Researcher: The target is human RNA-binding protein 26 (RBM26).

Target sequence: TKLELRKVPPELNNISKLNEHFSRFGTLVNLQVAYNGDPEGALIQFATYEEAKKAISSTEAVLNNRFIKVYWHRE

Starting antibody Fv, heavy and light variable domains: VH: QVQLQESGAGLVKPSETLSLTCGVAGGSFSTYYWSWIRQPPGKGLEWIGEIAHSGSTNYNPSLKSRVTISVDTSKSQFSLKLSSVTAADTAVYYCARSPFYSYDDTAWFDYWGQGTLVTVSS VL: DIQMTQSPSILSASVGDRVTITCRASQSIDSWLAWYQQKPGKAPTLVIYDASSLESGVPSRFSGTESGTEFTLTISSLQPDDFATYYCQQYFRYPLTFGQGTKLEIK

The two are predicted to dock like this:
């Protein structure tokens, strides 16, 4: 249910911006900016797997930046 | 199979607005990113910016204050306006296409227009 | 911004030579680099994408490799048609940037 973002420009890596983009795919239960000490990283957690799958499968560029990478989070 | 063609005035006076249109034929317009790239005579290439089918744009910060890129999907066209031009804006202007919907970054340019020279001169 | 620095600026070689053109990125760009060929008076054409993948229709004598932030375009046996200027381009992040070019001249 968790997605990890990389290469998020620091000026866009904030709760408001990420919530604005990702809440359209489902209910967010966790959202962390500057994840794991990476100022360009973020963690997005949805309530369900299907919501997370919809988000990672989207062809819409995250925050209008097609270089922001979205991965399934692995512990 | 896909063809891009630049059109517009080849001579622009200083302080005026450079205006170009790229027509796209032969292929889907709506599944790609569309860029403007310029090359001053005898020099290298500079990416100006890009537009997605949705109308979302990204511009080179060096030009952002003066650049507008727009799209008319009904005509399969996208355009460039560059305001307040000087002699430094004299260049061959290319329109170009890059792939969309890759799960990897795909912002290479697979098709280019033939280019059009725009001269800024009084 | 990511700077792409090409070397050499001008390369003179004979038909049949193996030639190498280098592009160095100012920071890590993974494999997100393309090579273009441009002949005088013409638009650039894509030769290599993703650092080492050959574009459809490009002769197999062209190849690309990478090591760290250094990227290399190799032509294994130079042909007359290969006389051109070559540019690298990164697509790791905005703004998209090109190297300054390498002019390949046939002796």
């Amino acid at each position: 249910t968790k997605l990890e973002l990389r290469k998020v420009p620091p000026e866009l890596n904030n709760i408001s911006k990420l919530n604005e983009h990702f809440s359209r795919f489902g209910t967010l239960v966790n959202l962390q900016v500057a994840y794991n000490g990476d100022p360009e990283g973020a963690l997005i957690q949805f309530a369900t797997y299907e919501e997370a799958k919809k988000a990672i499968s989207s062809t819409e560029a995250v925050l209008n930046n097609r270089f922001i990478k979205v991965y399934w989070h692995r512990e | 199979q896909v063809q891009l063609q630049e059109s517009g005035a080849g001579l622009v006076k200083p302080s005026e607005t450079l205006s170009l249109t790229c027509g796209v034929a032969g292929g889907s317009f709506s599944t790609y990113y569309w860029s403007w790239i310029r090359q001053p005579p005898g020099k290298g290439l500079e990416w100006i910016g890009e537009i997605a089918h949705s109308g979302s744009t990204n511009y080179n910060p060096s030009l952002k204050s003066r650049v507008t890129i727009s799209v008319d999907t009904s005509k399969s066209q996208f355009s460039l306006k560059l305001s307040s031009v000087t002699a430094a804006d004299t260049a061959v202007y290319y329109c170009a296409r890059s792939p969309f919907y890759s799960y990897d970054d795909t912002a290479w340019f697979d098709y280019w227009g033939q280019g059009t020279l725009v001269t800024v001169s009084s | 911004d990511i700077q792409m620095t090409q070397s050499p600026s001008i390369l003179s070689a004979s038909v049949g030579d193996r030639v190498t053109i280098t592009c160095r990125a100012s920071q890590s760009i993974d494999s997100w680099l393309a090579w273009y060929q441009q002949k005088p008076g013409k638009a650039p054409t894509l030769v290599i994408y993703d650092a080492s993948s050959l574009e459809s229709g490009v002769p197999s004598r062209f190849s690309g490799t990478e090591s760290g932030t250094e990227f290399t375009l190799t032509i294994s046996s130079l042909q007359p048609d290969d006389f051109a200027t070559y540019y690298c381009q990164q697509y790791f992040r905005y703004p998209l940037t090109f190297g300054q070019g390498t002019k390949l001249e046939i002796k």

Modeller: The structures and binding effects here are model predictions, so experiments might show something different.

Researcher: With each chain numbered sequentially, the first variant is heavy A52Y in CDR-H2, where the alanine has no steady contact with the target. What happens?

Modeller: The mutation is predicted to strengthen binding, and this variant becomes the reference. The tyrosine rests against target T59 and E60 and hydrogen bonds to the T59 backbone. Heavy N58, F100 and Y101 also gain contacts, while heavy D105 leaves target F67. The larger side chain probably spans a gap that alanine leaves open.

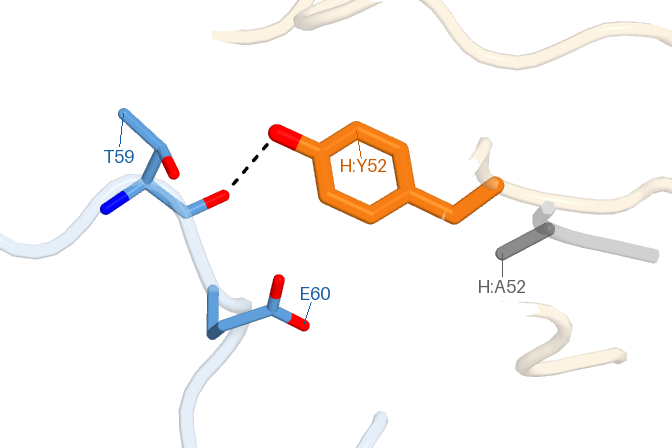
Heavy A52Y is shown with the old side chain in gray, the new one in orange, and target T59 and E60 in blue. Dashes in these pictures mark polar contacts in a single prediction; the text counts only contacts that most of the models share.

Researcher: Heavy Y33 in CDR-H1 lies against target R66. What does Y33D do?

Modeller: Predicted affinity decreases sharply, so the tyrosine stays. The complex cannot be modelled with confidence, which leaves no new contacts to interpret. Losing an aromatic surface against the arginine is a plausible cause.

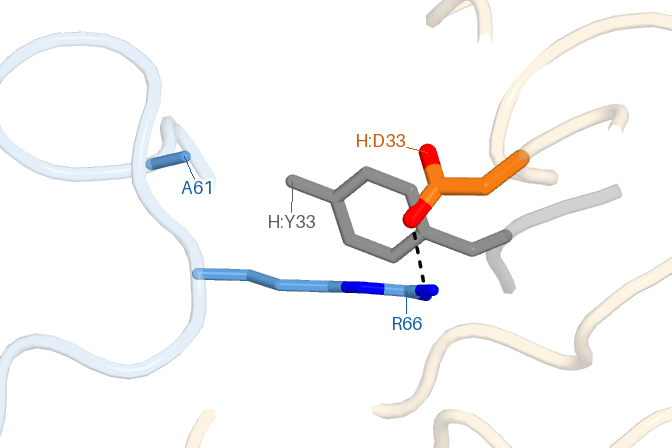
Heavy Y33D is shown with target A61 and R66.

Researcher: In CDR-H3, heavy A107 touches target F67. How does A107E fare?

Modeller: It is computed to be unfavorable, and the reference stands. Glutamate contacts target R66 and F67 and forms a salt bridge with target K69. However, heavy D105 loses its salt bridge to target K7, and hydrogen bonds disappear between heavy N58 and target N64 and between the heavy P99 backbone and target R66. Accommodating a long, charged side chain seems to cost more than it returns.

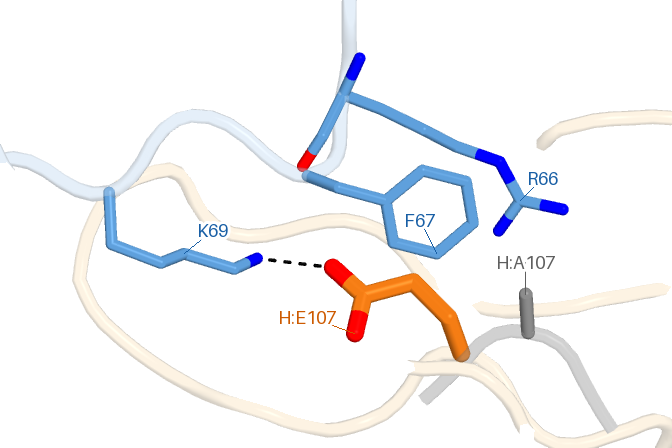
Heavy A107E is shown with target R66, F67 and K69.

Researcher: And heavy A107S, replacing that same alanine beside target F67?

Modeller: This variant is inferior by the score and is set aside. Serine keeps the F67 contact and hydrogen bonds to target R66, but the same heavy N58 and P99 hydrogen bonds are lost. Since even an added hydroxyl disturbs the neighbors, the position may be short of room.

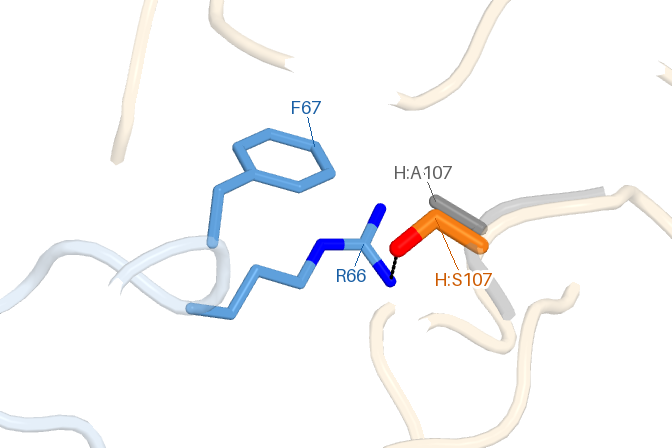
Heavy A107S is shown with target R66 and F67.

Researcher: What about heavy A107G, which removes the methyl group touching target F67?

Modeller: Predicted affinity increases, and the reference now carries heavy A52Y+A107G. Glycine only grazes target R66 and F67, but heavy Y103 settles against target I56 and E60 and hydrogen bonds to the E60 backbone. In exchange, heavy Y101 and S102 give up backbone hydrogen bonds to target K69 and V70. Glycine's small size or flexibility probably lets CDR-H3 reseat, which fits the losses with both larger residues.

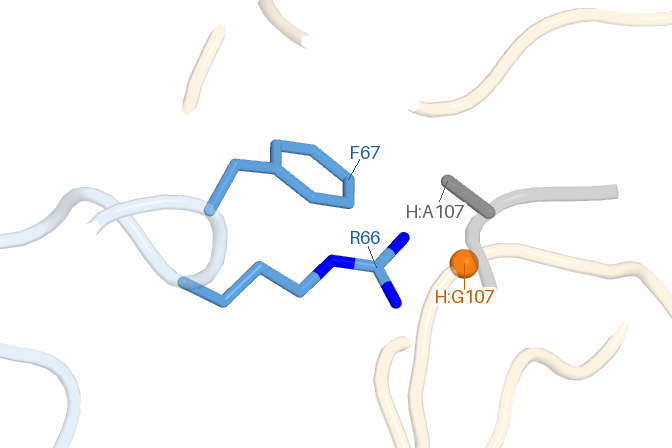
Heavy A107G is shown with target R66 and F67.

Researcher: Light R93 in CDR-L3 forms a salt bridge with target E40. What follows from reversing its charge with R93E?

Modeller: Predicted affinity is about the same, so arginine is retained. The bridge is gone, the glutamate only brushes target F67, and heavy T106 gains contact with target R66. The bridge may contribute little overall, as is common for ion pairs exposed to water.

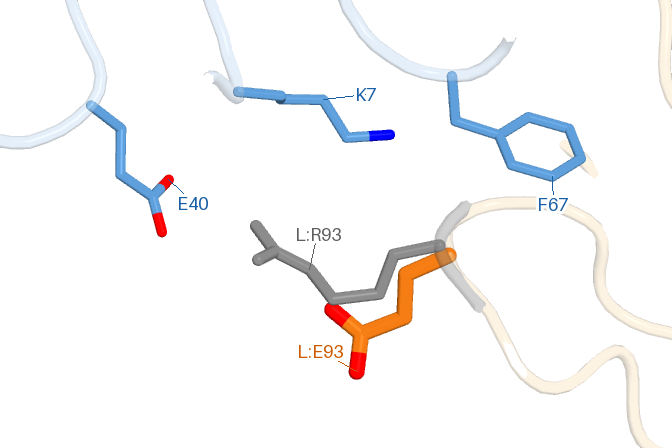
Light R93E is shown with target K7, E40 and F67.

Researcher: Its neighbor, light F92, leans on target K7 and hydrogen bonds to it through the backbone. How does F92E compare?

Modeller: It is computed to be roughly neutral and is not adopted. Glutamate preserves both interactions and adds a salt bridge to K7. The cost of stripping water from the charges may cancel their attraction.

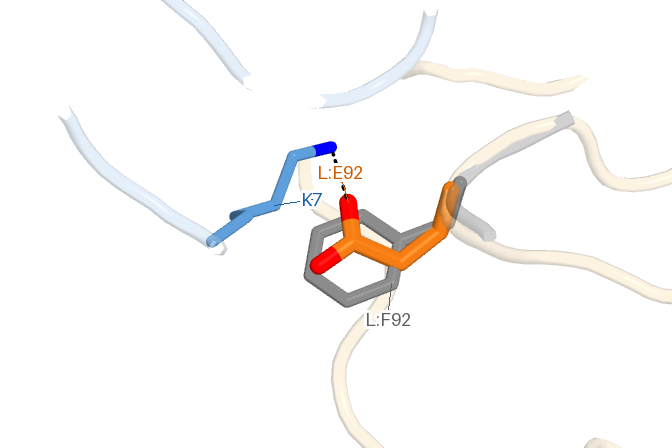
Light F92E is shown with target K7.

Researcher: What if that phenylalanine against target K7 becomes aspartate, in light F92D?

Modeller: That is slightly superior by the score, and the mutation joins the reference. Aspartate loses the backbone hydrogen bond but stays against K7 and forms a salt bridge with it. Light D30 now pairs with K7 too, although the like charge of light R93 comes close. The shorter acid may hold the lysine where light D30 can share it, a contact the glutamate variant does not gain.

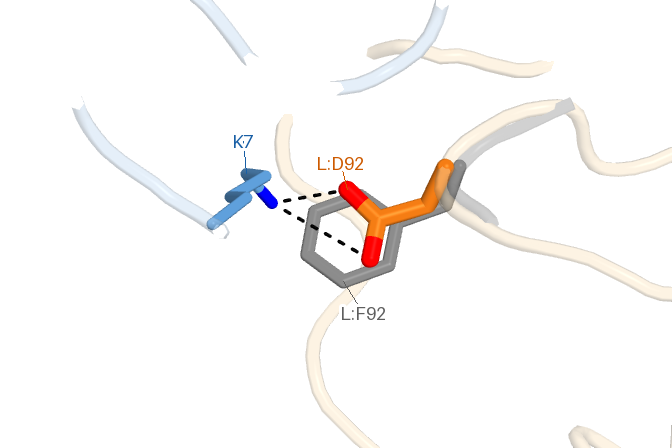
Light F92D is shown with target K7.

Researcher: Heavy T106 in CDR-H3 hydrogen bonds to target R66 and touches target F67. What is the effect of T106D?

Modeller: It is predicted to weaken binding, so threonine remains. Aspartate still touches F67 and makes a salt bridge with target K69, but the R66 hydrogen bond goes, and heavy Y103 loses its packing against target E60 and A61. Those interactions appear to be worth more than the added ion pair.

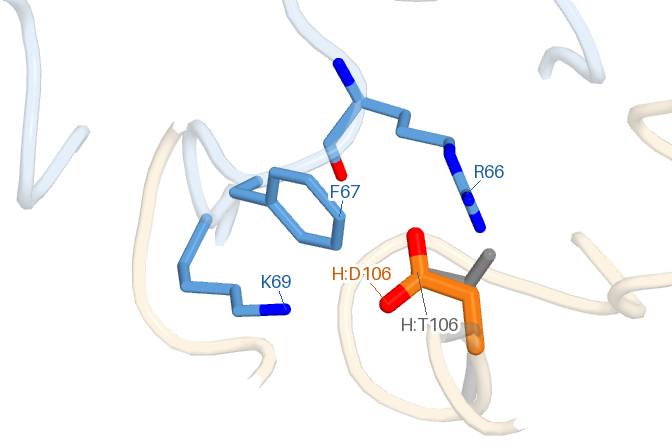
Heavy T106D is shown with target R66, F67 and K69.

Researcher: Heavy E50 in CDR-H2 has a salt bridge to target R66. Does E50D change anything?

Modeller: Predicted affinity decreases, and glutamate is kept. The bridge survives and some contacts form elsewhere, but heavy N58 loses its hydrogen bond to the target N64 backbone, and heavy Y103 leaves target A61. Reaching R66 with a shorter acid may pull the surrounding interface out of position.

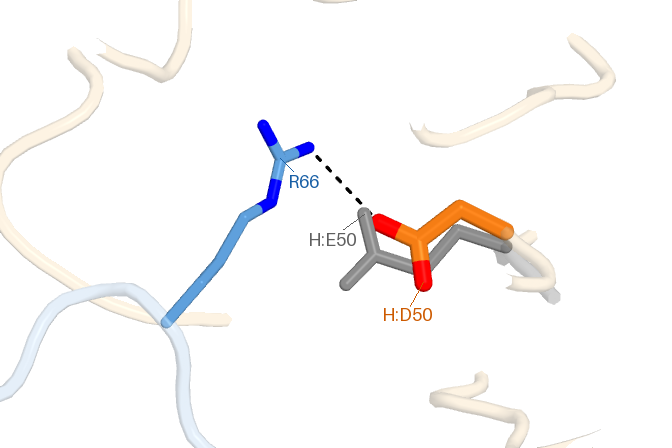
Heavy E50D is shown with target R66.

Researcher: Heavy D104 in CDR-H3 makes only glancing contact with K69 and Y71, on a target strand. How does D104T do?

Modeller: It is computed to be slightly favorable and is carried into the reference. Threonine sits against both K69 and Y71. Its branched, partly nonpolar side chain probably suits the lysine's hydrocarbon stem and the aromatic ring better than a carboxylate that forms no salt bridge.

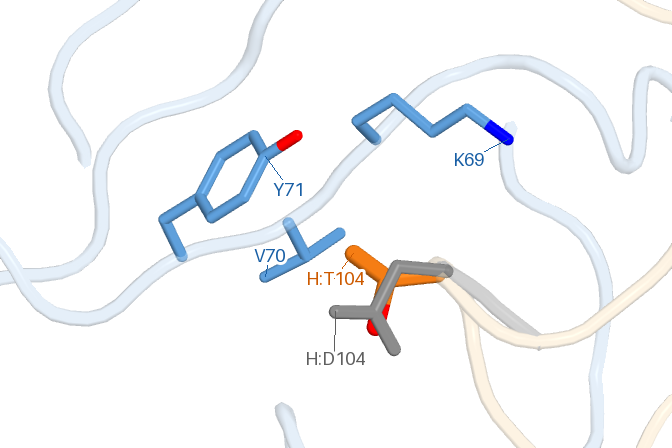
Heavy D104T is shown with target K69, V70 and Y71.

Researcher: Heavy Y33 still rests on target R66. What does Y33D do in the present reference?

Modeller: It is again predicted to weaken binding, though less severely, and is not kept. This time the aspartate is modelled against R66, forming a salt bridge. Heavy Y52 shifts toward target A61 and N64 and loses its hydrogen bond to target T59, while heavy Y103 parts from A61. The ring at heavy 33 likely supports the neighboring contacts in a way that charge cannot replace.

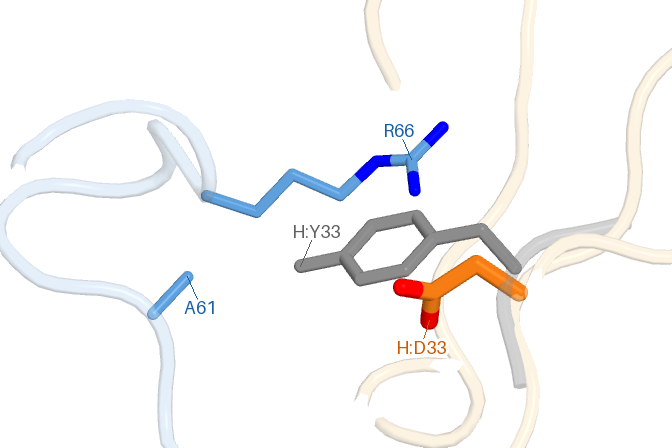
Heavy Y33D is shown with target A61 and R66.

Researcher: Light L96 in CDR-L3 contacts target F67. What about L96M?

Modeller: The variant is about level by the score, so leucine stays. Methionine meets the same ring, which suggests that either hydrophobic side chain can serve here.

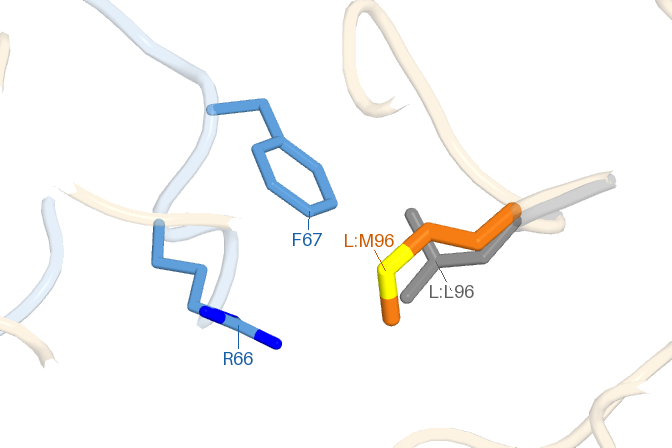
Light L96M is shown with target R66 and F67.

Researcher: Light D30 in CDR-L1 has its salt bridge to target K7. How does D30W compare?

Modeller: Predicted affinity is essentially unchanged, and the reference keeps aspartate. Tryptophan lies against K7 in place of the salt bridge, and heavy Y103 picks up target S58. The added packing may roughly repay the lost attraction.

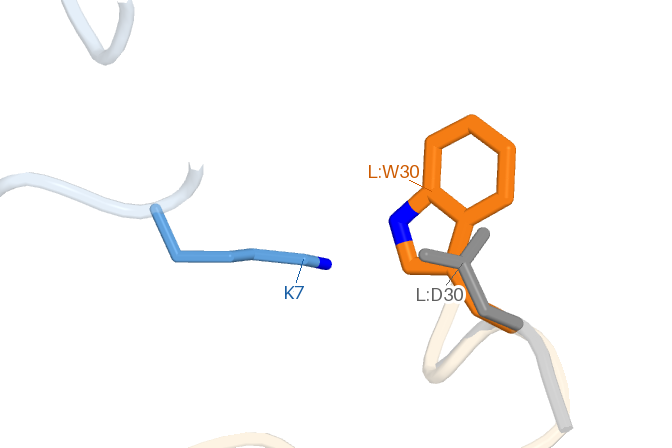
Light D30W is shown with target K7.

Researcher: Which design is best overall?

Modeller: It is the variant with heavy A52Y+D104T+A107G and light F92D. It is far superior to the start by the score, and its interface is predicted with confidence.

Its sequence is: VH: QVQLQESGAGLVKPSETLSLTCGVAGGSFSTYYWSWIRQPPGKGLEWIGEIYHSGSTNYNPSLKSRVTISVDTSKSQFSLKLSSVTAADTAVYYCARSPFYSYTDTGWFDYWGQGTLVTVSS VL: DIQMTQSPSILSASVGDRVTITCRASQSIDSWLAWYQQKPGKAPTLVIYDASSLESGVPSRFSGTESGTEFTLTISSLQPDDFATYYCQQYDRYPLTFGQGTKLEIK

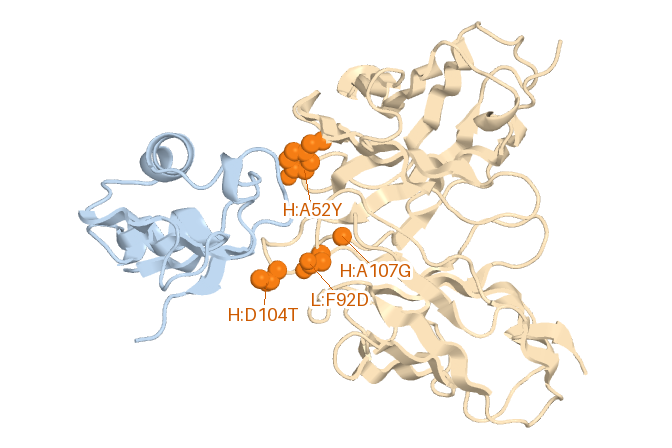
The whole final complex is shown with the target in pale blue, the binder in pale orange, and side chains that differ from the start as orange spheres.

Researcher: What does this target want from a binder?

Modeller: The predictions favor a close fit around the target loop bearing R66 and F67. R66 is best served by an aromatic ring at heavy 33, the reach of glutamate at heavy 50, and hydroxyls from heavy S98 and T106. F67 meets light Y91, Y94 and a hydrophobic residue at light 96, either leucine or methionine.

Around that center, they favor tyrosine at heavy 52 to reach the target T59 backbone, and glycine at heavy 107, which seems to let heavy Y103 lie across target I56 and E60. Smaller predicted gains come from threonine at heavy 104, against target K69 and Y71, and aspartate at light 92, beside target K7. Light 30 and 93 tolerate the replacements tried.

The predictions argue against enlarging heavy 107, shortening heavy 50, or placing acids at heavy 33, 106 or 107. Each of those acids can form a salt bridge with the target, yet each displaces other contacts and lowers predicted affinity.